Engineer: The target is a YigZ family protein from Methylococcaceae.

Target sequence: MAFAYRIKTTKGTICRFHDAGEPSGTAGKPIFKYIEGHDLINVLCVVVRYLGGIKLGAGGLTRAYGNTAKQAIKEADIDEFIELARLSVVLDYKHLQSFEYNLKKFTGTIISKDFAGQVTLIVQLPESLVDEFLQVFPGRRVT

Starting binder: DIPINVILVVRDDDDDDDDLSLYMMRARPVNKGELEVKARYKGKGKVTKEQEKEIFDKLKELLKREFGVKKVKIEVERRR

Co-folded model of the target and the binder:
């Protein structure tokens, strides 16, 4: 059974992948690509293949494992395990509704709102989308 | 000390369509080197009870090896 994982510990993030008897780099690494590409944390993905008598070459194996992991991650209910970033955003009141609409496009949520002369928001969104978000909206990372 | 989410997916090479046998699992530490794994089946593929046992036995050994635990219990939550 081929596998990959990305797990955050108190000492840092541990990443591993294993081909489990498949040719080197044809199983574990394709699986890990989708874990990393979706910013998943504290996830172990295990892929078991039963062969139907047709052998795949290295390229075919890589696609088979990658596509299987991609589909499994898409169908899994693990959104809470996406690595998230928190940003501080300051807006004029007239922009709040538009911002809230656009924040959903970045899979973001509002953690807090502070209403004063301007609106200060703490928002949370996937780490992979932060750079793109900051090209559209002014904001700063918060710890 | 932190729960690990396990996505176990079984693919039959004879079936190139979108049907997968998927187990969504949460592995929790429950004391002195033990993991409790609660699994929910989600998918359209067919895994026999015999195949499931073989797969879960291998998964237990994987978890013991990778995470240094001595004992793993897997419980499957059924839909009914």
């Amino acid at each position: 059974m081929a596998f990959a994982y990305r797990i955050k510990t108190t000492k840092g993030t541990i990443c591993r992948f294993h081909d489990a008897g498949e040719p080197s780099g044809t199983a574990g690494k394709p699986i890990f690509k989708y874990i990393e590409g979706h910013d998943l944390i504290n996830v172990l993905c295990v892929v078991v293949r039963y062969l139907g008598g047709i052998k795949l070459g290295a390229g075919g194996l890589t696609r088979a494992y990658g596509n299987t992991a991609k589909q499994a991650i898409k169908e899994a209910d693990i959104d809470e395990f996406i690595e998230l970033a928190r940003l501080s955003v300051v807006l004029d009141y007239k922009h709040l509704q538009s911002f809230e609409y656009n924040l959903k496009k970045f899979t973001g949520t509002i953690i807090s709102k502070d209403f004063a002369g301007q609106v200060t928001l703490i928002v949370q969104l996937p780490e992979s989308l932060v750079d793109e978000f900051l090209q559209v909206f002014p904001g700063r990372r918060v710890t | 000390d932190i729960p690990i989410n396990v996505i176990l997916v079984v693919r039959d090479d004879d079936d190139d369509d979108d049907d997968l046998s998927l187990y969504m699992m949460r592995a929790r530490p429950v004391n002195k080197g033990e993991l409790e794994v609660k699994a929910r089946y989600k998918g359209k593929g067919k895994v026999t009870k015999e195949q499931e046992k073989e797969i879960f036995d291998k998964l237990k050994e994987l978890l013991k090896r990778e995470f240094g635990v001595k004992k793993v219990k897997i419980e499957v939550e059924r839909r009914r």

Analyst: All structures and outcomes here are computed, not measured.

Engineer: The first round changes the binder with V9E/D12F/L20N/F67V. On the target, V9 touches V47, T68 and A72, D12 grazes Y50, L20 meets Q71, and F67 covers Y5 and I7. What happens?

Analyst: The modelled interaction gets weaker. F12 gains packing against target Y50, but E9 loses V47 and A72, N20 hardly reaches Q71, and V67 has no steady partner. Lost nonpolar contact is a likely cause.

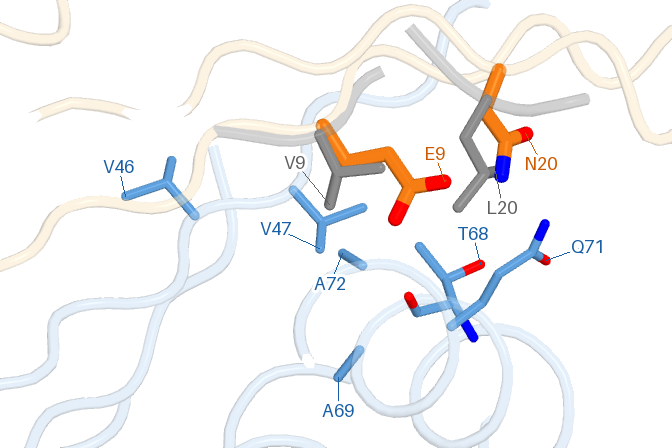
V9E and L20N near target V47, T68, Q71 and A72, with old side chains gray, new ones orange and target residues blue. Only one of the repeated predictions is pictured each time, with dashes for its possible hydrogen bonds; only those that persist from model to model count as bonds in the text.

Engineer: And N5M/D13Y/M24K? N5 pairs with the backbone of target N42 and L44, D13 with that of Y50, and M24 rests on A76.

Analyst: The predicted effect is neutral. M5 adds target I78 and K24 hydrogen-bonds to A76 and D77, while Y13 trades its backbone pairing for R49, A64 and T68. These may cancel out.

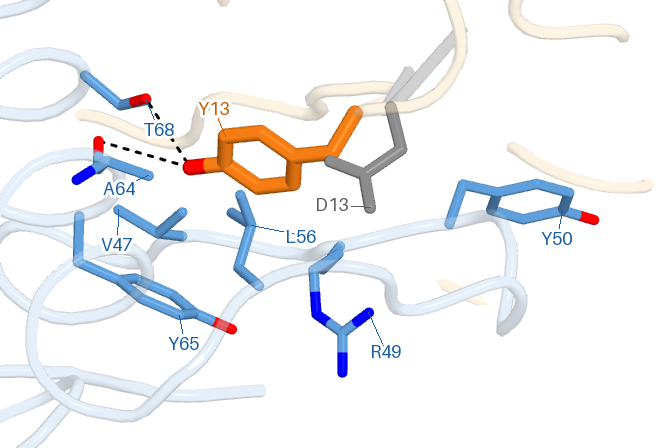
D13Y beside target R49, Y50, A64 and T68.

Engineer: What about N5R/I7L/K58R? N5 also touches target F81, I7 lies against C45, and K58 against M1.

Analyst: The modelled interaction holds level. R5 and L7 both reach target V43, L7 adds I73 and A76, and R58 keeps M1. The extra contacts bring no evident gain.

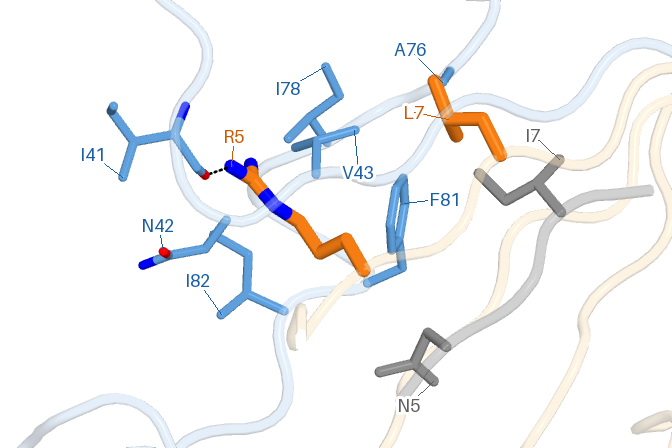
I7L and N5R near target V43, A76, I78 and F81.

Engineer: Next is V9P/L20D/R26K. V9 pairs with the backbone of target V46 and V48, L20 touches Q71, and R26 forms a salt bridge with E80.

Analyst: This is computed to be neutral. Proline, lacking an amide hydrogen, loses the bond to target V46 but retains valine's packing, perhaps explaining the tolerance. D20 lets go of Q71, and K26 keeps the bridge.

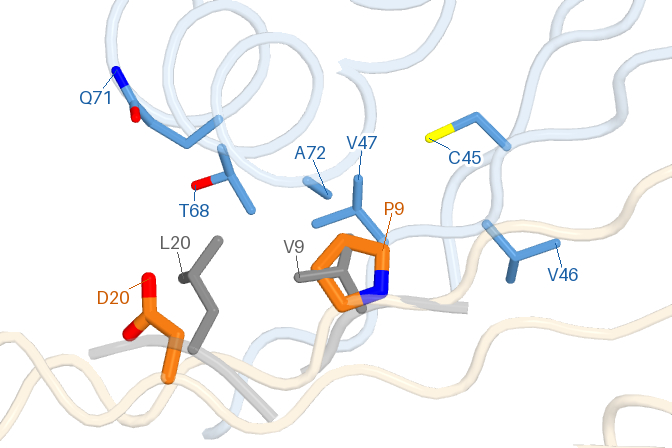
V9P and L20D near target V46, V47, T68 and Q71.

Engineer: How does I7M/D13L/L20R fare? I7 contacts target C45, D13 meets Y50, L51 and G52, and L20 sits on Q71.

Analyst: The modelled interaction is about unchanged. M7 adds target A72 and I73, and R20 bridges to E75, possibly offsetting the backbone pairing L13 loses as it shifts toward R49, A64 and Y65.

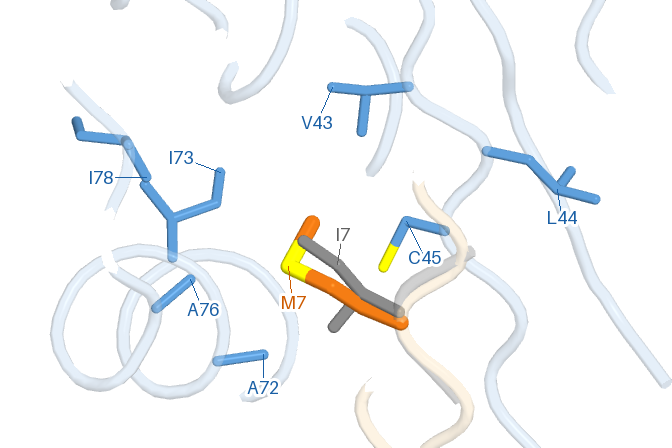
I7M among target C45, A72 and I73.

Engineer: Then N5Y/V10L/D12Y/R26L? N5 touches target F81, V10 spans V48 and Y50, D12 brushes Y50, and R26 bridges to E80.

Analyst: The predicted effect is neutral, so the starting design remains the current lead. Y5 reaches target I82 and E83, L10 keeps valine's partners, and Y12 leans on Y50. L26 gives up its salt bridge to touch E83, perhaps balancing those gains.

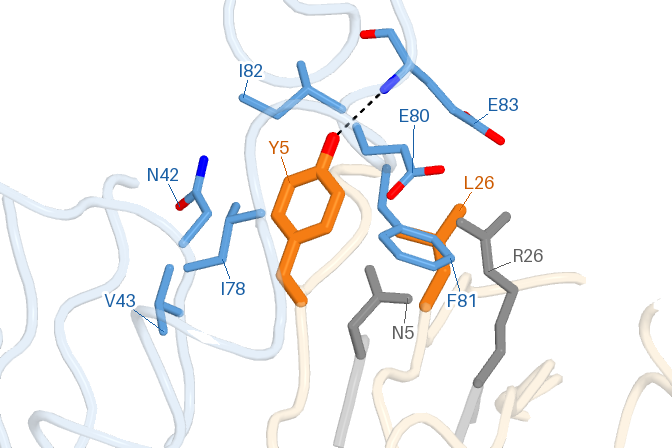
N5Y and R26L near target E80, F81, I82 and E83.

Engineer: What of N5Q/V9A/M24D? N5 lies against target F81, V9 against V47, T68 and A72, and M24 against A76.

Analyst: The modelled interaction gets stronger, and this becomes the current lead. Q5 and D24 hydrogen-bond to the backbone of target D77, which may help despite D24's like charge. A9 sheds its packing but keeps its backbone bonds. No replacement can be credited individually.

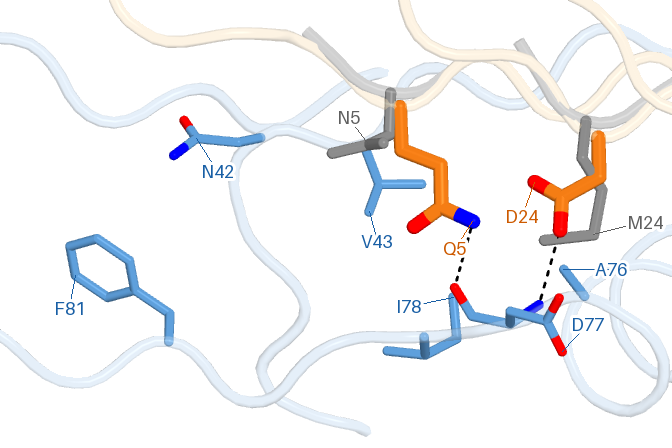
N5Q and M24D near target A76, D77 and F81.

Engineer: Now L8G/R11L/D13E/L22R. L8 touches target V46, R11 hydrogen-bonds to T68, D13 bonds with R49, Y50 and G52, and L22 meets A72 and E75.

Analyst: This is computed to be unfavorable. G8 barely reaches target V46, L11 loses the T68 bond, and E13 keeps R49 but releases Y50 and G52. R22's new bridge to E75 apparently cannot compensate, and glycine may also loosen the strand.

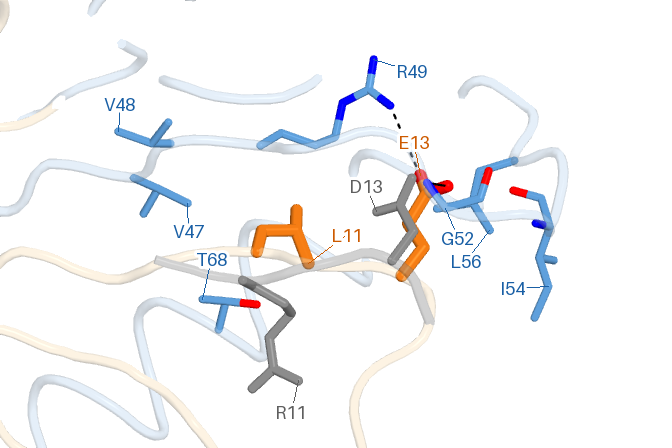
R11L and D13E near target R49, G52, L56 and T68.

Engineer: And D12H/D14N/K58R? D12 and D14 only skim target Y50 and G52, respectively, while K58 touches M1.

Analyst: The modelled interaction stays much the same. H12 settles against target Y50, N14 hydrogen-bonds to G52, and R58 retains M1. These peripheral additions seem to matter little.

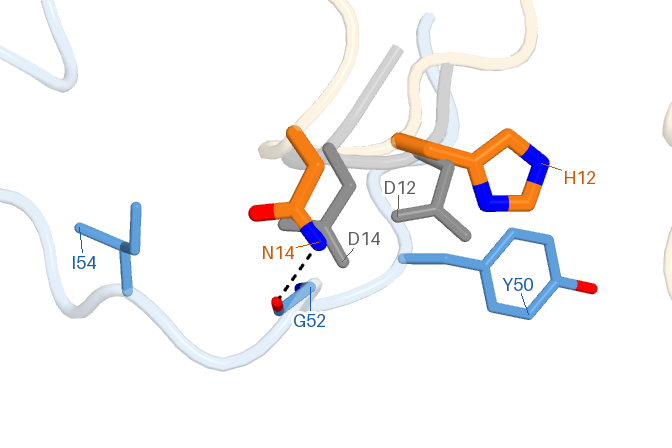
D14N and D12H beside target Y50 and G52.

Engineer: What does P3R/I4F/I7L/D12H do? P3 grazes target N42, I4 touches target I7, binder I7 meets A72, I73 and A76, and D12 skims Y50.

Analyst: The predicted effect is positive, making this the current lead. R3 still only grazes the target, F4 covers N42 and L44, L7 adds V43 and C45, and H12 rests on Y50. Fuller packing probably helps. Since I7L and D12H each appeared in neutral rounds, F4 or the combination may be what matters.

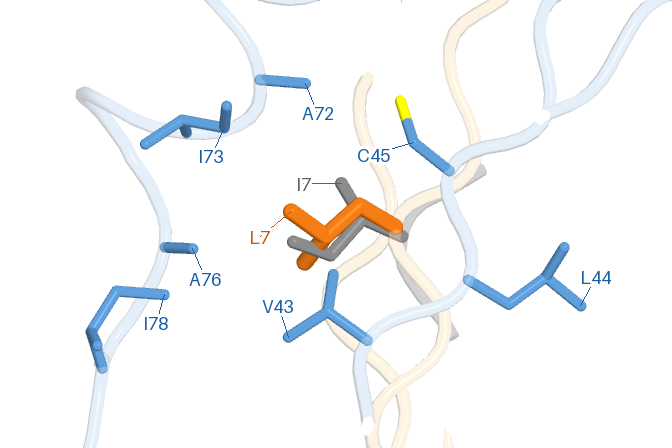
I7L among target V43, C45, A72, I73 and A76.

Engineer: Next, I2L/L7M/R26E. I2 touches target I7 and T9, L7 sits between the target's strand and helix, and R26 now bonds with D77 and D79.

Analyst: The modelled interaction gets weaker. L2 and E26 have no steady partners, and M7 loses target C45. Glutamate plausibly suits this acidic loop poorly.

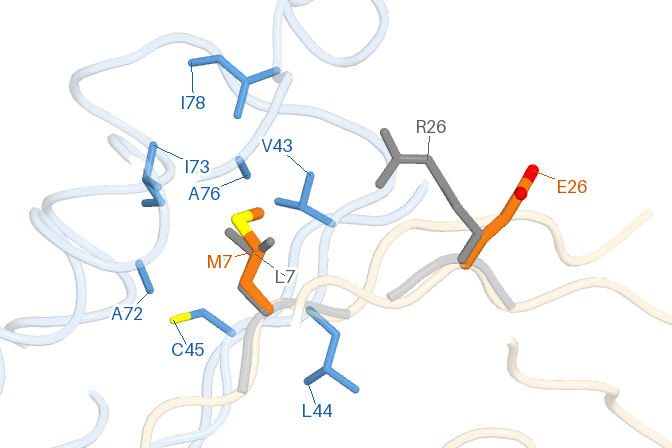
L7M and R26E, with target V43, C45, I73 and A76 drawn.

Engineer: How about R3I/Q5R/L7V/D17E? Q5 hydrogen-bonds to target D77, L7 contacts V43, C45, A72, I73 and A76, R3 skims N42, and D17 brushes N67 and Q71.

Analyst: The predicted effect is negative. R5 trades target D77 for contacts including an E80 bridge, E17 bonds to Q71, and I3 stays marginal. V7 keeps only the alanines as packing partners, so it may underfill the pocket.

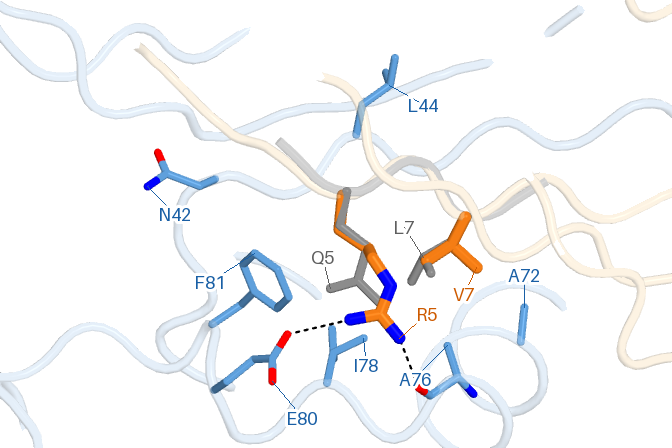
L7V and Q5R near target A72, A76, E80 and F81.

Engineer: And L7I/A9G/R11Y/R26L? L7 occupies that pocket, A9 pairs with target V46 and V48, R11 bonds to T68, and R26 to D77 and D79.

Analyst: The combination is computed to be unfavorable. Binder I7 misses target V43 and C45, while Y11 and L26 lose arginine's side-chain bonds; either could contribute. G9 stays paired but may make the strand more flexible.

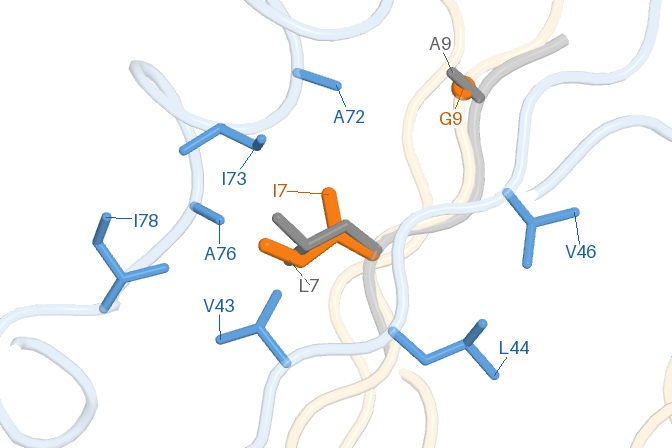
L7I and A9G near target V43, V46, A72 and I73.

Engineer: What about V10K/R26A/R40E? V10 spans target V48 and Y50, while R26 and R40 bridge to D79 and D77, respectively.

Analyst: The modelled interaction gets weaker. K10 loses target V48, A26 loses contact, and E40 puts negative charge beside D77. Poorer charge matching probably contributes.

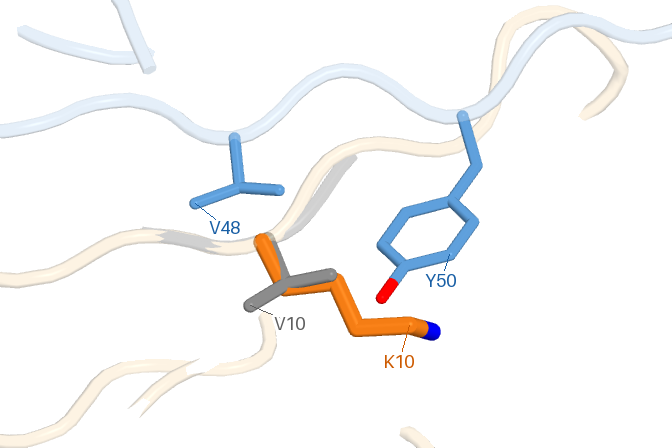
V10K beside target V48 and Y50.

Engineer: Then F4P/L7M/A9S/L62A? F4 covers target N42 and L44, L7 fills its pocket, A9 pairs with V46 and V48, and L62 touches M1, F3 and V46.

Analyst: The predicted effect is strongly negative. M7 and S9 preserve their contacts, but P4 and A62 scarcely reach the target. Stripping large hydrophobic side chains from both strand and helix is the likely cost.

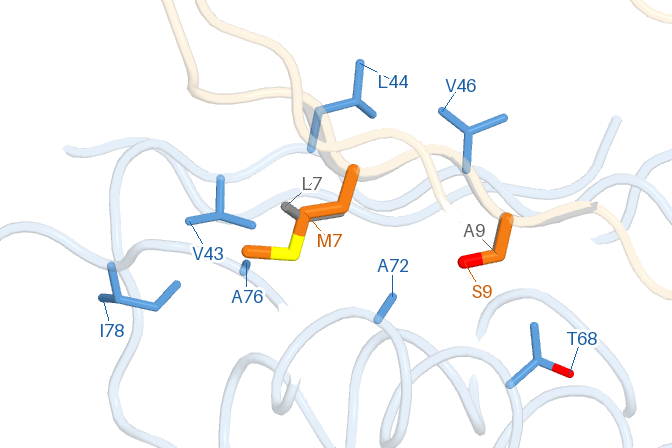
L7M and A9S near target V43, V46, T68 and A72.

Engineer: And Q5E/L20S/I55F/E66A? Q5 bonds to target D77, L20 touches T68 and Q71, I55 spans V48 and Y50, and E66 bonds with Y5 and R16.

Analyst: The modelled interaction gets much weaker. E5 loses target D77, S20 only grazes A72, F55 loses Y50, and A66 merely touches Y5. These scattered losses probably add up.

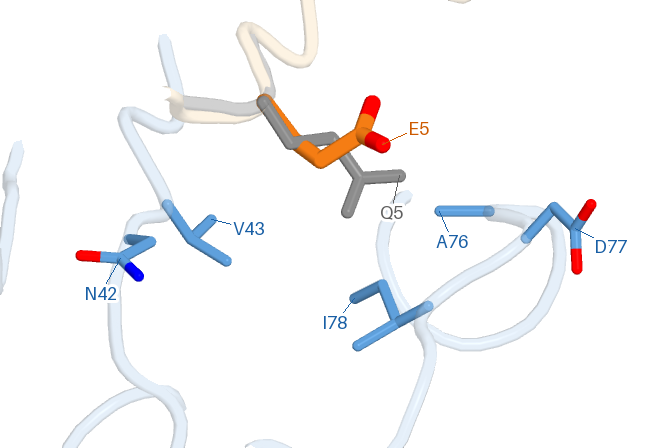
Q5E near target N42, A76 and D77.

Engineer: Which design comes out best?

Analyst: The one carrying N5Q/V9A/M24D and P3R/I4F/I7L/D12H. Its modelled interaction is much stronger than the starting design's, and its interface is confidently predicted.

Final binder: DIRFQVLLAVRHDDDDDDDLSLYDMRARPVNKGELEVKARYKGKGKVTKEQEKEIFDKLKELLKREFGVKKVKIEVERRR

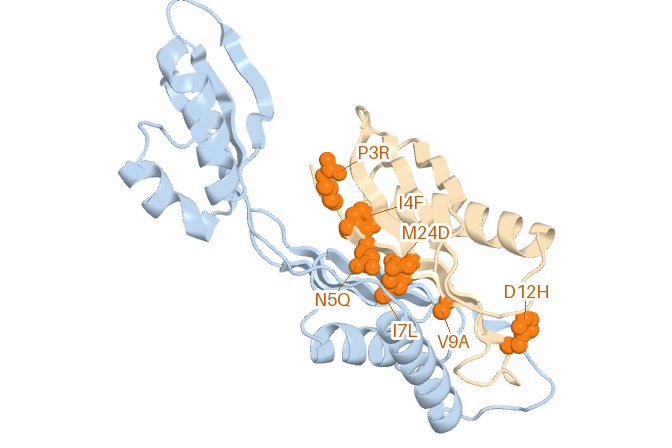
The final complex, with the target pale blue, the binder pale orange and side chains that differ from the start as orange spheres.

Engineer: What does this target want from a binder?

Analyst: The predictions favor a strand running from binder position 5 to 13, paired with the target's backbone from N42 to Y50. Along it they favor phenylalanine at 4, glutamine at 5, leucine in the pocket at 7, alanine at 9 and hydrophobic side chains at 8 and 10. Binder R11 and D13 supply polar bonds to target T68 and R49.

Around that strand, they favor binder R26 and R40 facing the target's acidic D77 and D79, hydrophobic I55, L62 and F67 on the binder's helix, and binder E66 against target Y5 and R16. They disfavor glycine in the strand, shrinking the hydrophobic anchors, and glutamate at binder positions 5, 26 or 40, although binder D24 is accommodated nearby. Because the replacements came in groups, each individual preference remains an inference.